Interviewer: The target is putative aminotransferase A from Bacillota: MTSDLSVYETNMNLLYDKLTALGFEVERPGGTFYIFPKALEEDANAFCMKAREFDLLLVPSDSFGVKGYVRLAYCIDTEKVKRSLPALEKLAAAYRK

The starting nanobody, numbered sequentially along its chain, is: QVQLQESGGGLVQAGGSLRLSCAASGSVSSFNSTGWYRQAPGKQRELVAAISRGGTLYYANSVKGRFTISRDNAANTVYLQMNSLKPEDTAVYYCNVAAPLSRGGVEYYWGQGTQVTVSS

Modelled complex:
């Protein structure tokens, strides 16, 4: 699949807008294929395990000097990104008591 | 501790307008986001609109073009202008804020809710 910068920008914007709306601390990516929201709990591994209950495959970040982040890829099919948006909402709802 | 007070709900005819307010008080700091959720009878609570710390706006598809979220930082208040109201908009509307914790994670706070009823 040849990359299409407009598709990846669309995917990034979909994820960024939803994540910020749900209260994640996240920086807009500057040129990578990944977005790195801060986990909604202190333990990013626990957060990733919880996310699997909603069919979300998040990876704990190995960011040097920064703990508590997770990684999502946005260089994927836009329909997969769109399906992840309601899943993210359900995941955040589990933390929104 | 954060306290949220919603106001502005009521009964309105279809096609009408209402403006909801959410005033924050207590240990108020910069929130990751402030949002409006709604819950109709027998349905799950759904996100309607949100504004992030940096000003990024979000709207559910069902309200785009009809609802406008805005923020007055000096008053610690977020507004939801609801125009062209439909009976389907009938719900209890809740304000929610996402407050970051220093040790990591996020704590969410809810208001008490305000009823919006749109008659046909």

Designer: Every structure and binding outcome here is a prediction from a modeled interface, not a measurement.

Interviewer: We begin with R103S in the binder's CDR3, where the arginine rests against the target's E42. What happens?

Designer: It underperforms the starting design in silico. Serine hardly reaches E42, and the loop probably misses a long, positive side chain beside that acid. R103 stays.

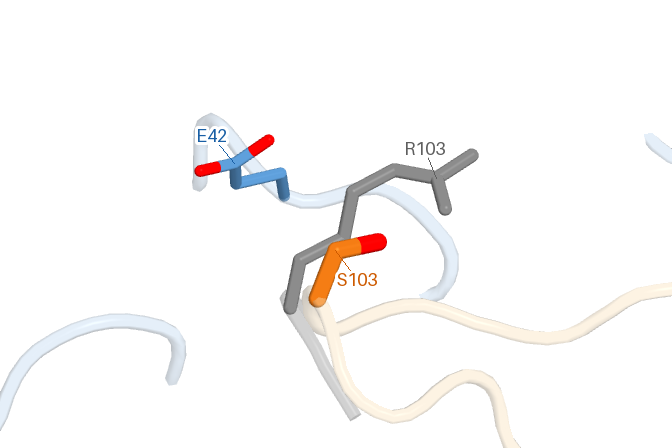
R103S beside E42, with the old side chain gray, the new one orange and target residues blue. Throughout, dashed lines are the polar contacts of just the one model drawn; the description keeps to bonds found in a majority of the models.

Interviewer: What about Y108F, also in CDR3? The tyrosine hydrogen-bonds to the backbone of the target's L22 and lies against its Y95 and R96.

Designer: Predicted affinity is higher, making this the running best. Phenylalanine gives up the hydrogen bond but keeps Y95 and R96 and adds contact with the target's L40. The spot seems to suit a nonpolar ring better than one carrying a hydroxyl.

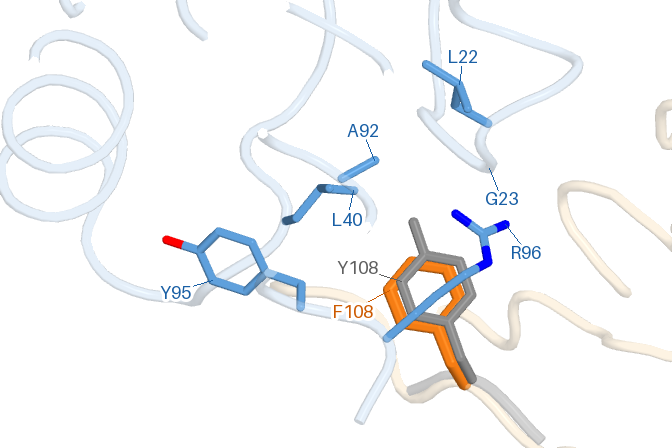
Y108F among the target's L22, L40, Y95 and R96.

Interviewer: With F108 in place, how does T56N fare? This CDR2 threonine only grazes Y16, D17 and T20 on a target helix.

Designer: It outperforms the running best in silico and is carried forward. Asparagine packs against Y16 and hydrogen-bonds to D17 and T20, although the binder's R103 loses its contact with E42. The amide, which can both donate and accept hydrogen bonds, likely reaches polar partners that threonine could not engage.

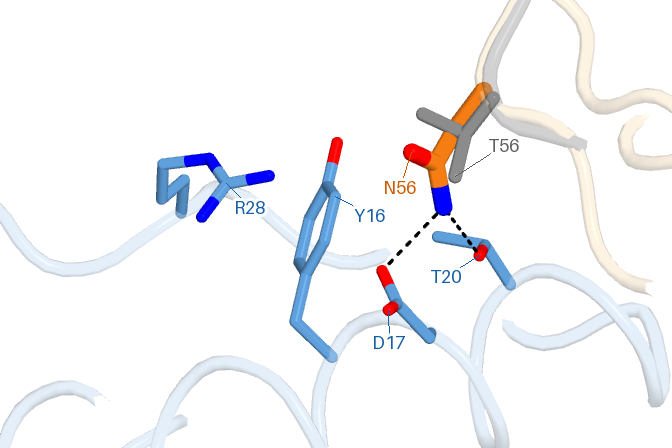
T56N next to the target's Y16, D17 and T20.

Interviewer: Next is G104D, at a CDR3 glycine that brushes the target's E41 and E42.

Designer: Predicted affinity is far lower. Aspartate forms a salt bridge with the target's K38, but the binder's V106 loses its backbone hydrogen bond to the target's L40, and F108 loses contact with L40 too. The new charge pair apparently cannot make up for a disturbed loop.

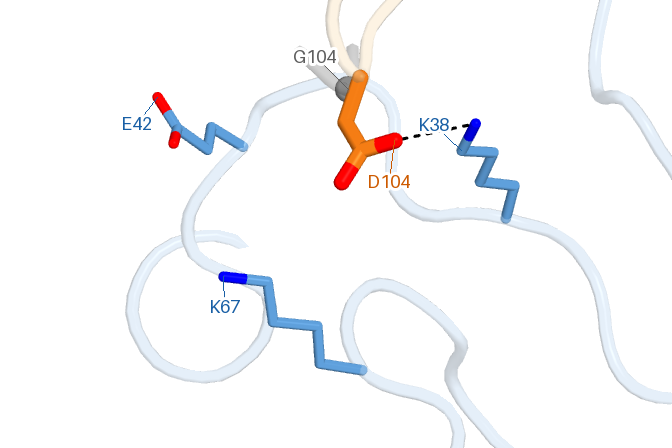
G104D with the target's K38, E42 and K67.

Interviewer: And N32H in CDR1? The asparagine hydrogen-bonds to the backbone of the target's G23 and sits against G23 and E25.

Designer: That underperforms by a wide margin in silico. Histidine still touches both residues, but the hydrogen bond is gone. Its ring probably cannot put a donor where the amide does.

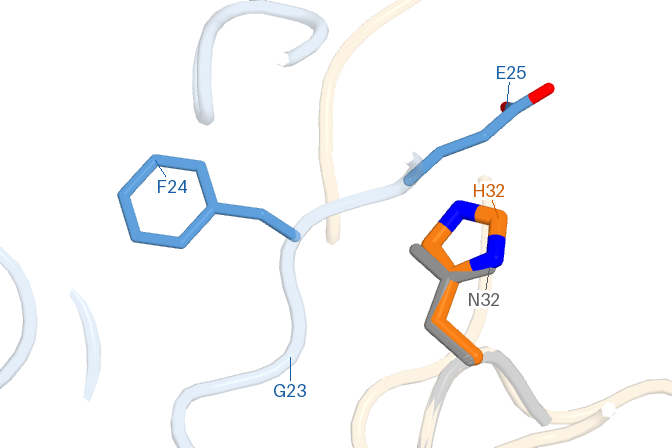
N32H by the target's G23, F24 and E25.

Interviewer: The binder's A50, in CDR2, sits against the target's A21. What does A50L do?

Designer: It leaves predicted affinity much lower. No reliable binding arrangement emerges, so there are no new contacts to read. Two alanines meet here, and I suspect leucine has no room.

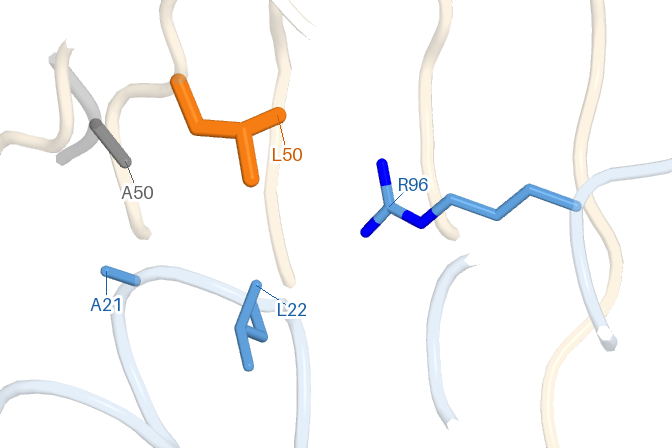
A50L near the target's A21, L22 and R96.

Interviewer: How about N96F? The binder's N96, in CDR3, hydrogen-bonds to and packs against the target's R96.

Designer: In silico, it underperforms badly. Phenylalanine loses R96 and only skims the target's A21, while the binder's N32 parts from E25 and F108 from L40. The arginine seems to need a compact hydrogen-bond acceptor here, which a bulky ring cannot supply.

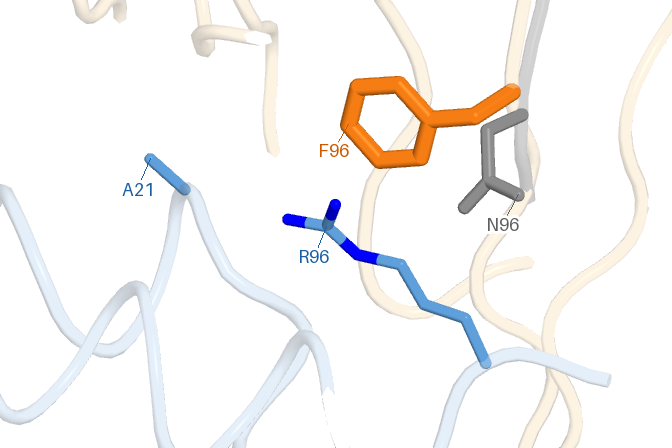
N96F with the target's A21 and R96.

Interviewer: Now Y58D in CDR2. The tyrosine hydrogen-bonds to the target's K18 and covers K18 and A21.

Designer: Predicted affinity ends up far lower. Aspartate makes a salt bridge with K18 and still touches A21, but it lies near the target's negative E89. The binder's S33 and S52 gain contacts, while N56 loses Y16. Charge repulsion and the missing aromatic surface plausibly outweigh the gains.

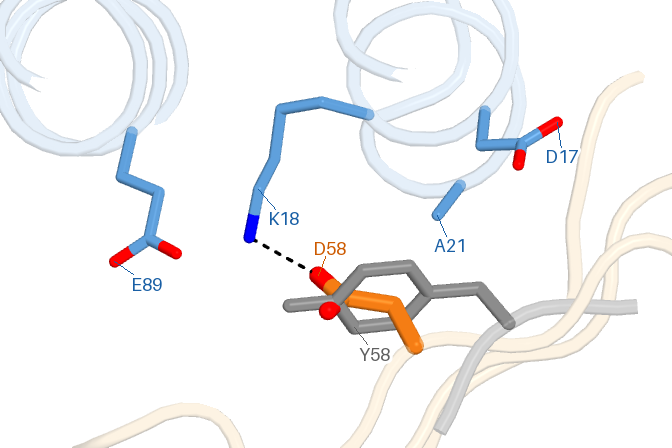
Y58D among the target's D17, K18, A21 and E89.

Interviewer: What of F108V, replacing the ring that lies against the target's L40, Y95 and R96?

Designer: It heavily underperforms the running best in silico, and the model finds no convincing complex. Valine is nonpolar but probably too short to span those residues.

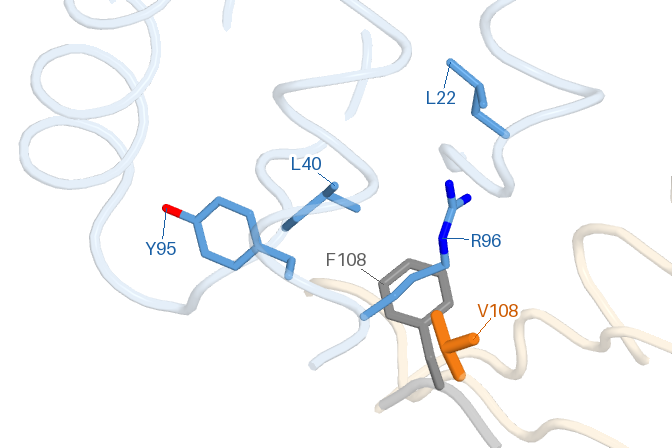
F108V with the target's L22, L40, Y95 and R96.

Interviewer: G104P returns to the glycine at the edge of the target's E41 and E42.

Designer: Predicted affinity is lower. Proline meets the target's E42 and G68, and the binder's S33 gains a hydrogen bond to the A21 backbone. However, V106 loses its backbone bond to L40, and N56 leaves Y16. Proline restricts the backbone, which may keep this loop from settling.

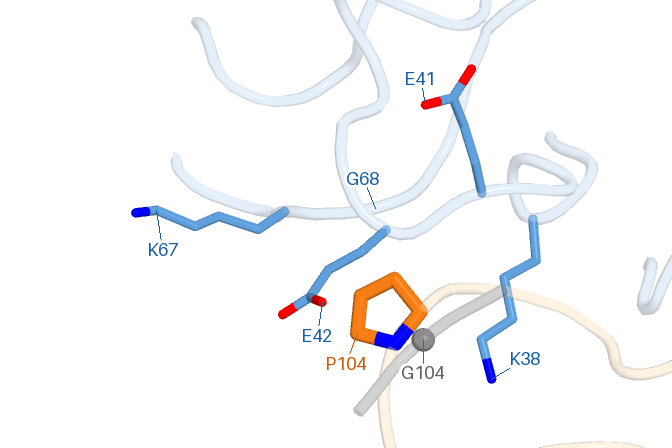
G104P near the target's E41, E42 and G68.

Interviewer: And N32E, at the asparagine that bonds to the target's G23 backbone and touches E25?

Designer: Here predicted affinity is far lower, with no trustworthy placement of the binder. Glutamate cannot donate a hydrogen bond and would bring negative charge near E25. Together with histidine, this suggests the small neutral amide matters.

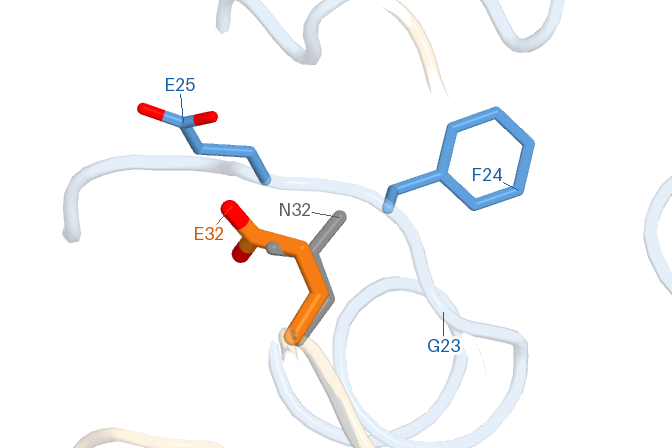
N32E laid onto the earlier design's pose, beside the target's G23, F24 and E25.

Interviewer: G105D changes the neighboring CDR3 glycine, which lightly touches the target's A39 through E42.

Designer: The variant underperforms severely in silico. Aspartate hydrogen-bonds to the backbone of E42 but sits close to that residue's negative charge. The binder's S33 and L47 gain hydrogen bonds, and N32 loses E25. Repulsion or the loss of glycine's flexibility could be responsible.

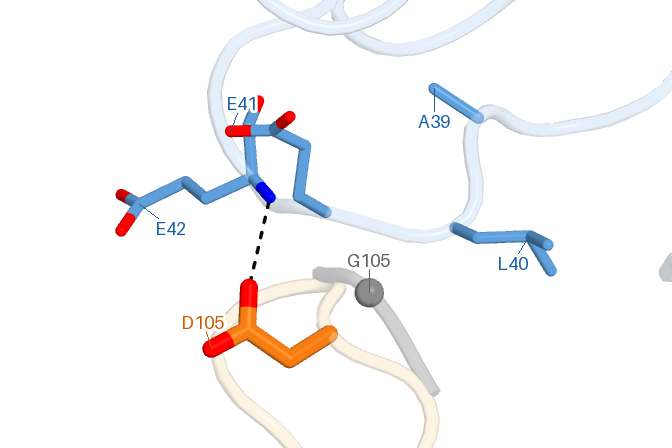
G105D along the target's A39, L40, E41 and E42.

Interviewer: What does G104F do, putting a ring where glycine scarcely meets the target's E41 and E42?

Designer: Predicted affinity comes out much lower. The ring rests on E42, and the binder's S33 and L47 gain hydrogen bonds. But V106 loses its backbone bond to L40, N32 loses E25 and N56 loses Y16. Added bulk seems to unsettle contacts well beyond the loop.

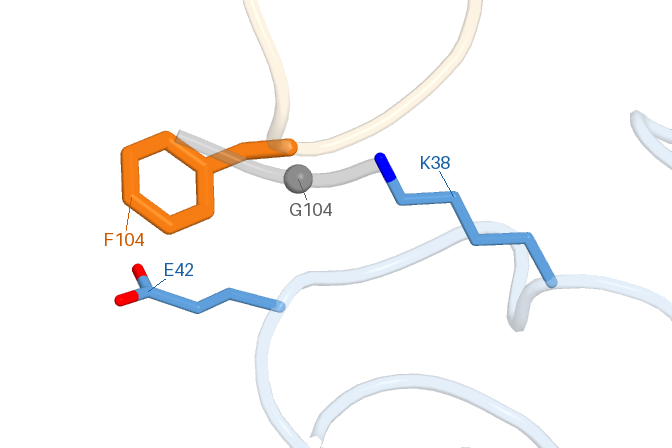
G104F with the target's K38 and E42.

Interviewer: And G104S, a small side chain at that same spot by the target's E41 and E42?

Designer: It underperforms in silico, though less than phenylalanine. Serine touches E42, the V106 backbone bond survives, and the binder's S33 and L47 again gain hydrogen bonds. Still, N32 and N56 lose E25 and Y16. Even a small side chain may alter a turn that suits glycine.

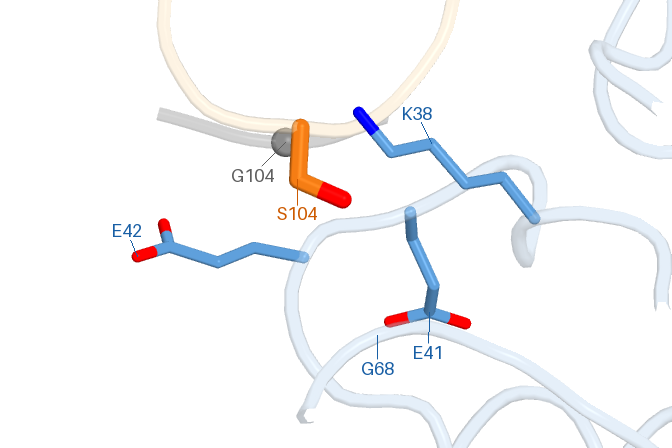
G104S near the target's K38, E41 and E42.

Interviewer: Over in CDR2, the binder's S52 makes only glancing contact with the target's T20. How does S52Y fare?

Designer: Its predicted affinity is far lower, and no dependable complex is modeled. Tyrosine may simply be too large so close to the helix. Light contact need not mean spare room.

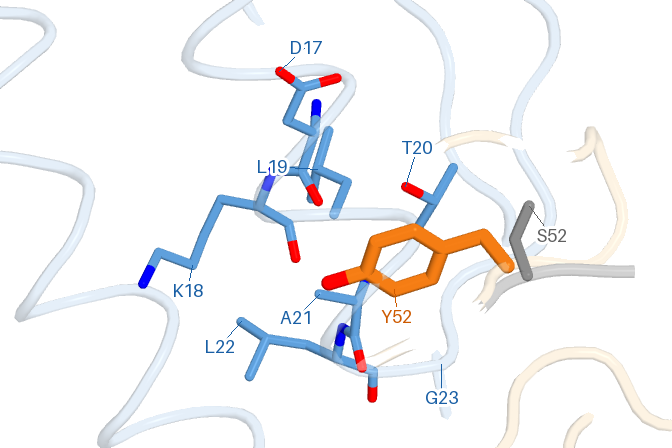
S52Y laid onto the earlier design's pose, with the target's D17 through G23.

Interviewer: Then R53I, at a CDR2 arginine just within reach of the target's E25?

Designer: It underperforms greatly in silico. The binder shifts position, isoleucine finds no lasting contact, N32 loses E25, and N96 loses its hydrogen bond to the target's R96. Arginine's charge may help orient the binder, though its slight contact hardly explains so large an effect.

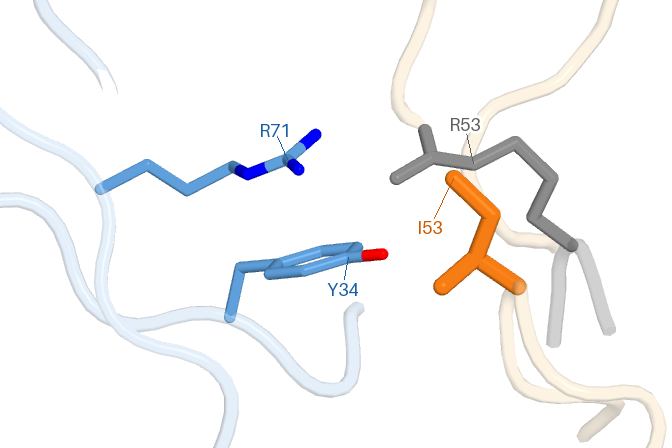
R53I with the old binder laid onto the new pose, near the target's Y34 and R71.

Interviewer: L101G trims a CDR3 leucine that has no consistent contact with the target.

Designer: Predicted affinity is lower. Glycine makes no stable contact either, yet the binder's N32 loses E25 and N56 loses Y16. Direct contacts don't explain this, but leucine may support the loop's shape.

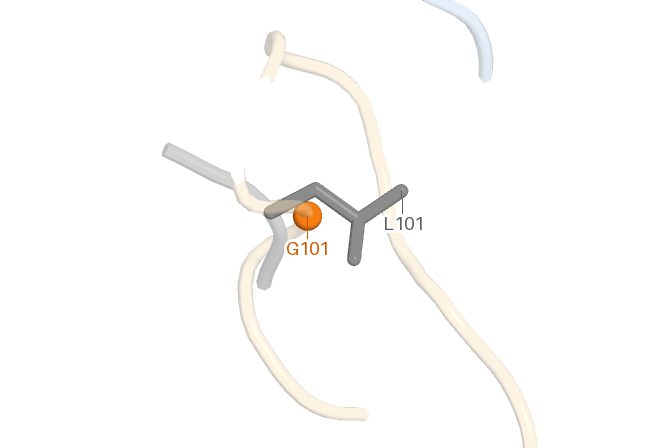
L101G, with no target residue close enough to be drawn.

Interviewer: What about G104Y, again at the glycine skirting the target's E41 and E42?

Designer: In silico it strongly underperforms the running best. Tyrosine only brushes E42. The binder's S33 and L47 gain hydrogen bonds, but N32, N56 and N96 lose packing against E25, Y16 and R96, respectively. Every replacement tried here fares worse, suggesting that the loop depends on glycine's backbone freedom.

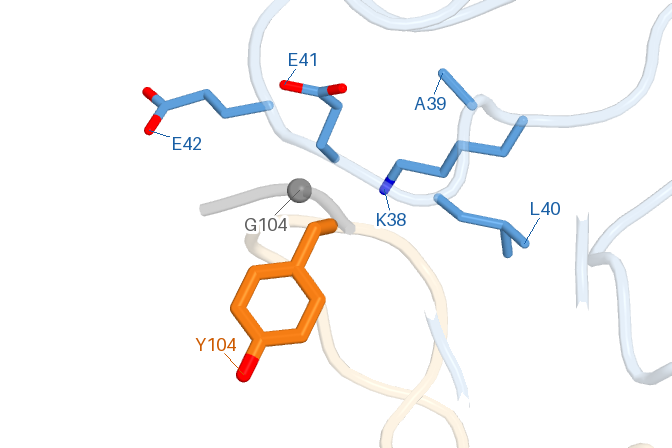
G104Y beside the target's K38 through E42.

Interviewer: And F108I, swapping the ring against the target's L40, Y95 and R96 for a branched side chain?

Designer: Predicted affinity is far lower, without a credible bound arrangement. Tyrosine and phenylalanine both dock here, while valine and isoleucine do not, so a flat aromatic shape probably matters beyond hydrophobicity.

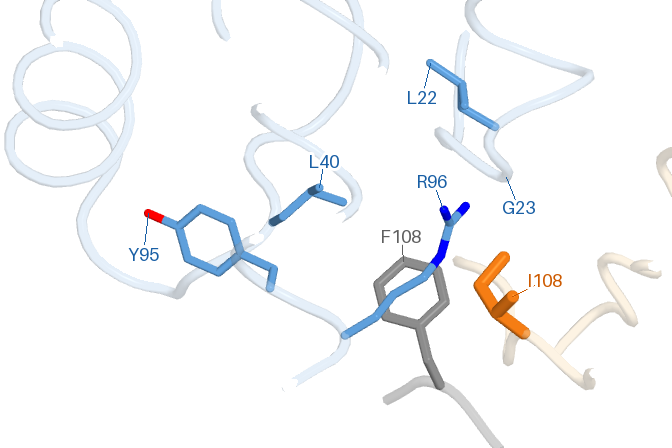
F108I among the target's L22, L40, Y95 and R96.

Interviewer: Which design is best overall?

Designer: The one carrying Y108F and T56N, whose predicted affinity is far higher than the start's and whose interface is modeled with confidence: QVQLQESGGGLVQAGGSLRLSCAASGSVSSFNSTGWYRQAPGKQRELVAAISRGGNLYYANSVKGRFTISRDNAANTVYLQMNSLKPEDTAVYYCNVAAPLSRGGVEFYWGQGTQVTVSS

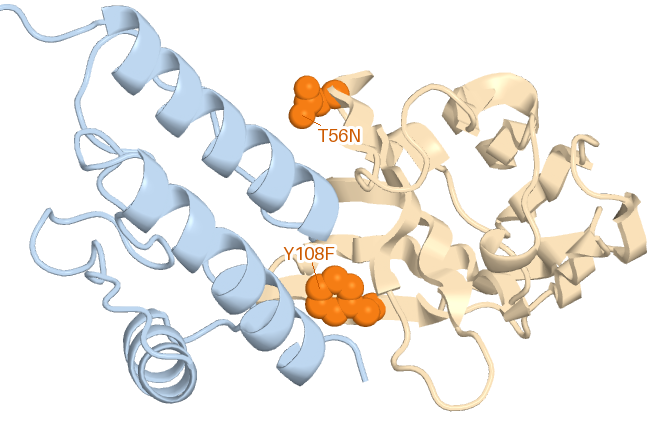
The final complex, target pale blue and binder pale orange, with the changed side chains at 56 and 108 as orange spheres.

Interviewer: So what does this target want from a binder?

Designer: Around the target's L40, Y95 and R96, the predictions favor phenylalanine at binder position 108 and asparagine at 96. The binder's Y37 and W110 also meet R96, V106 pairs backbones with L40, and A98 touches G23, though those positions go untested.

Along the target's helix from Y16 to A21, they favor asparagine at 56 for hydrogen bonds, tyrosine at 58 over K18, and small residues at 50 and 52. Asparagine at 32 suits the G23 backbone.

They also favor keeping the binder's G104, G105, R53, L101 and R103, despite little direct contact. Avoid bulk near the helix, branched aliphatic residues at 108, and acids near the target's E25, E42 or E89. In these models, a new salt bridge does not pay when it costs existing contacts.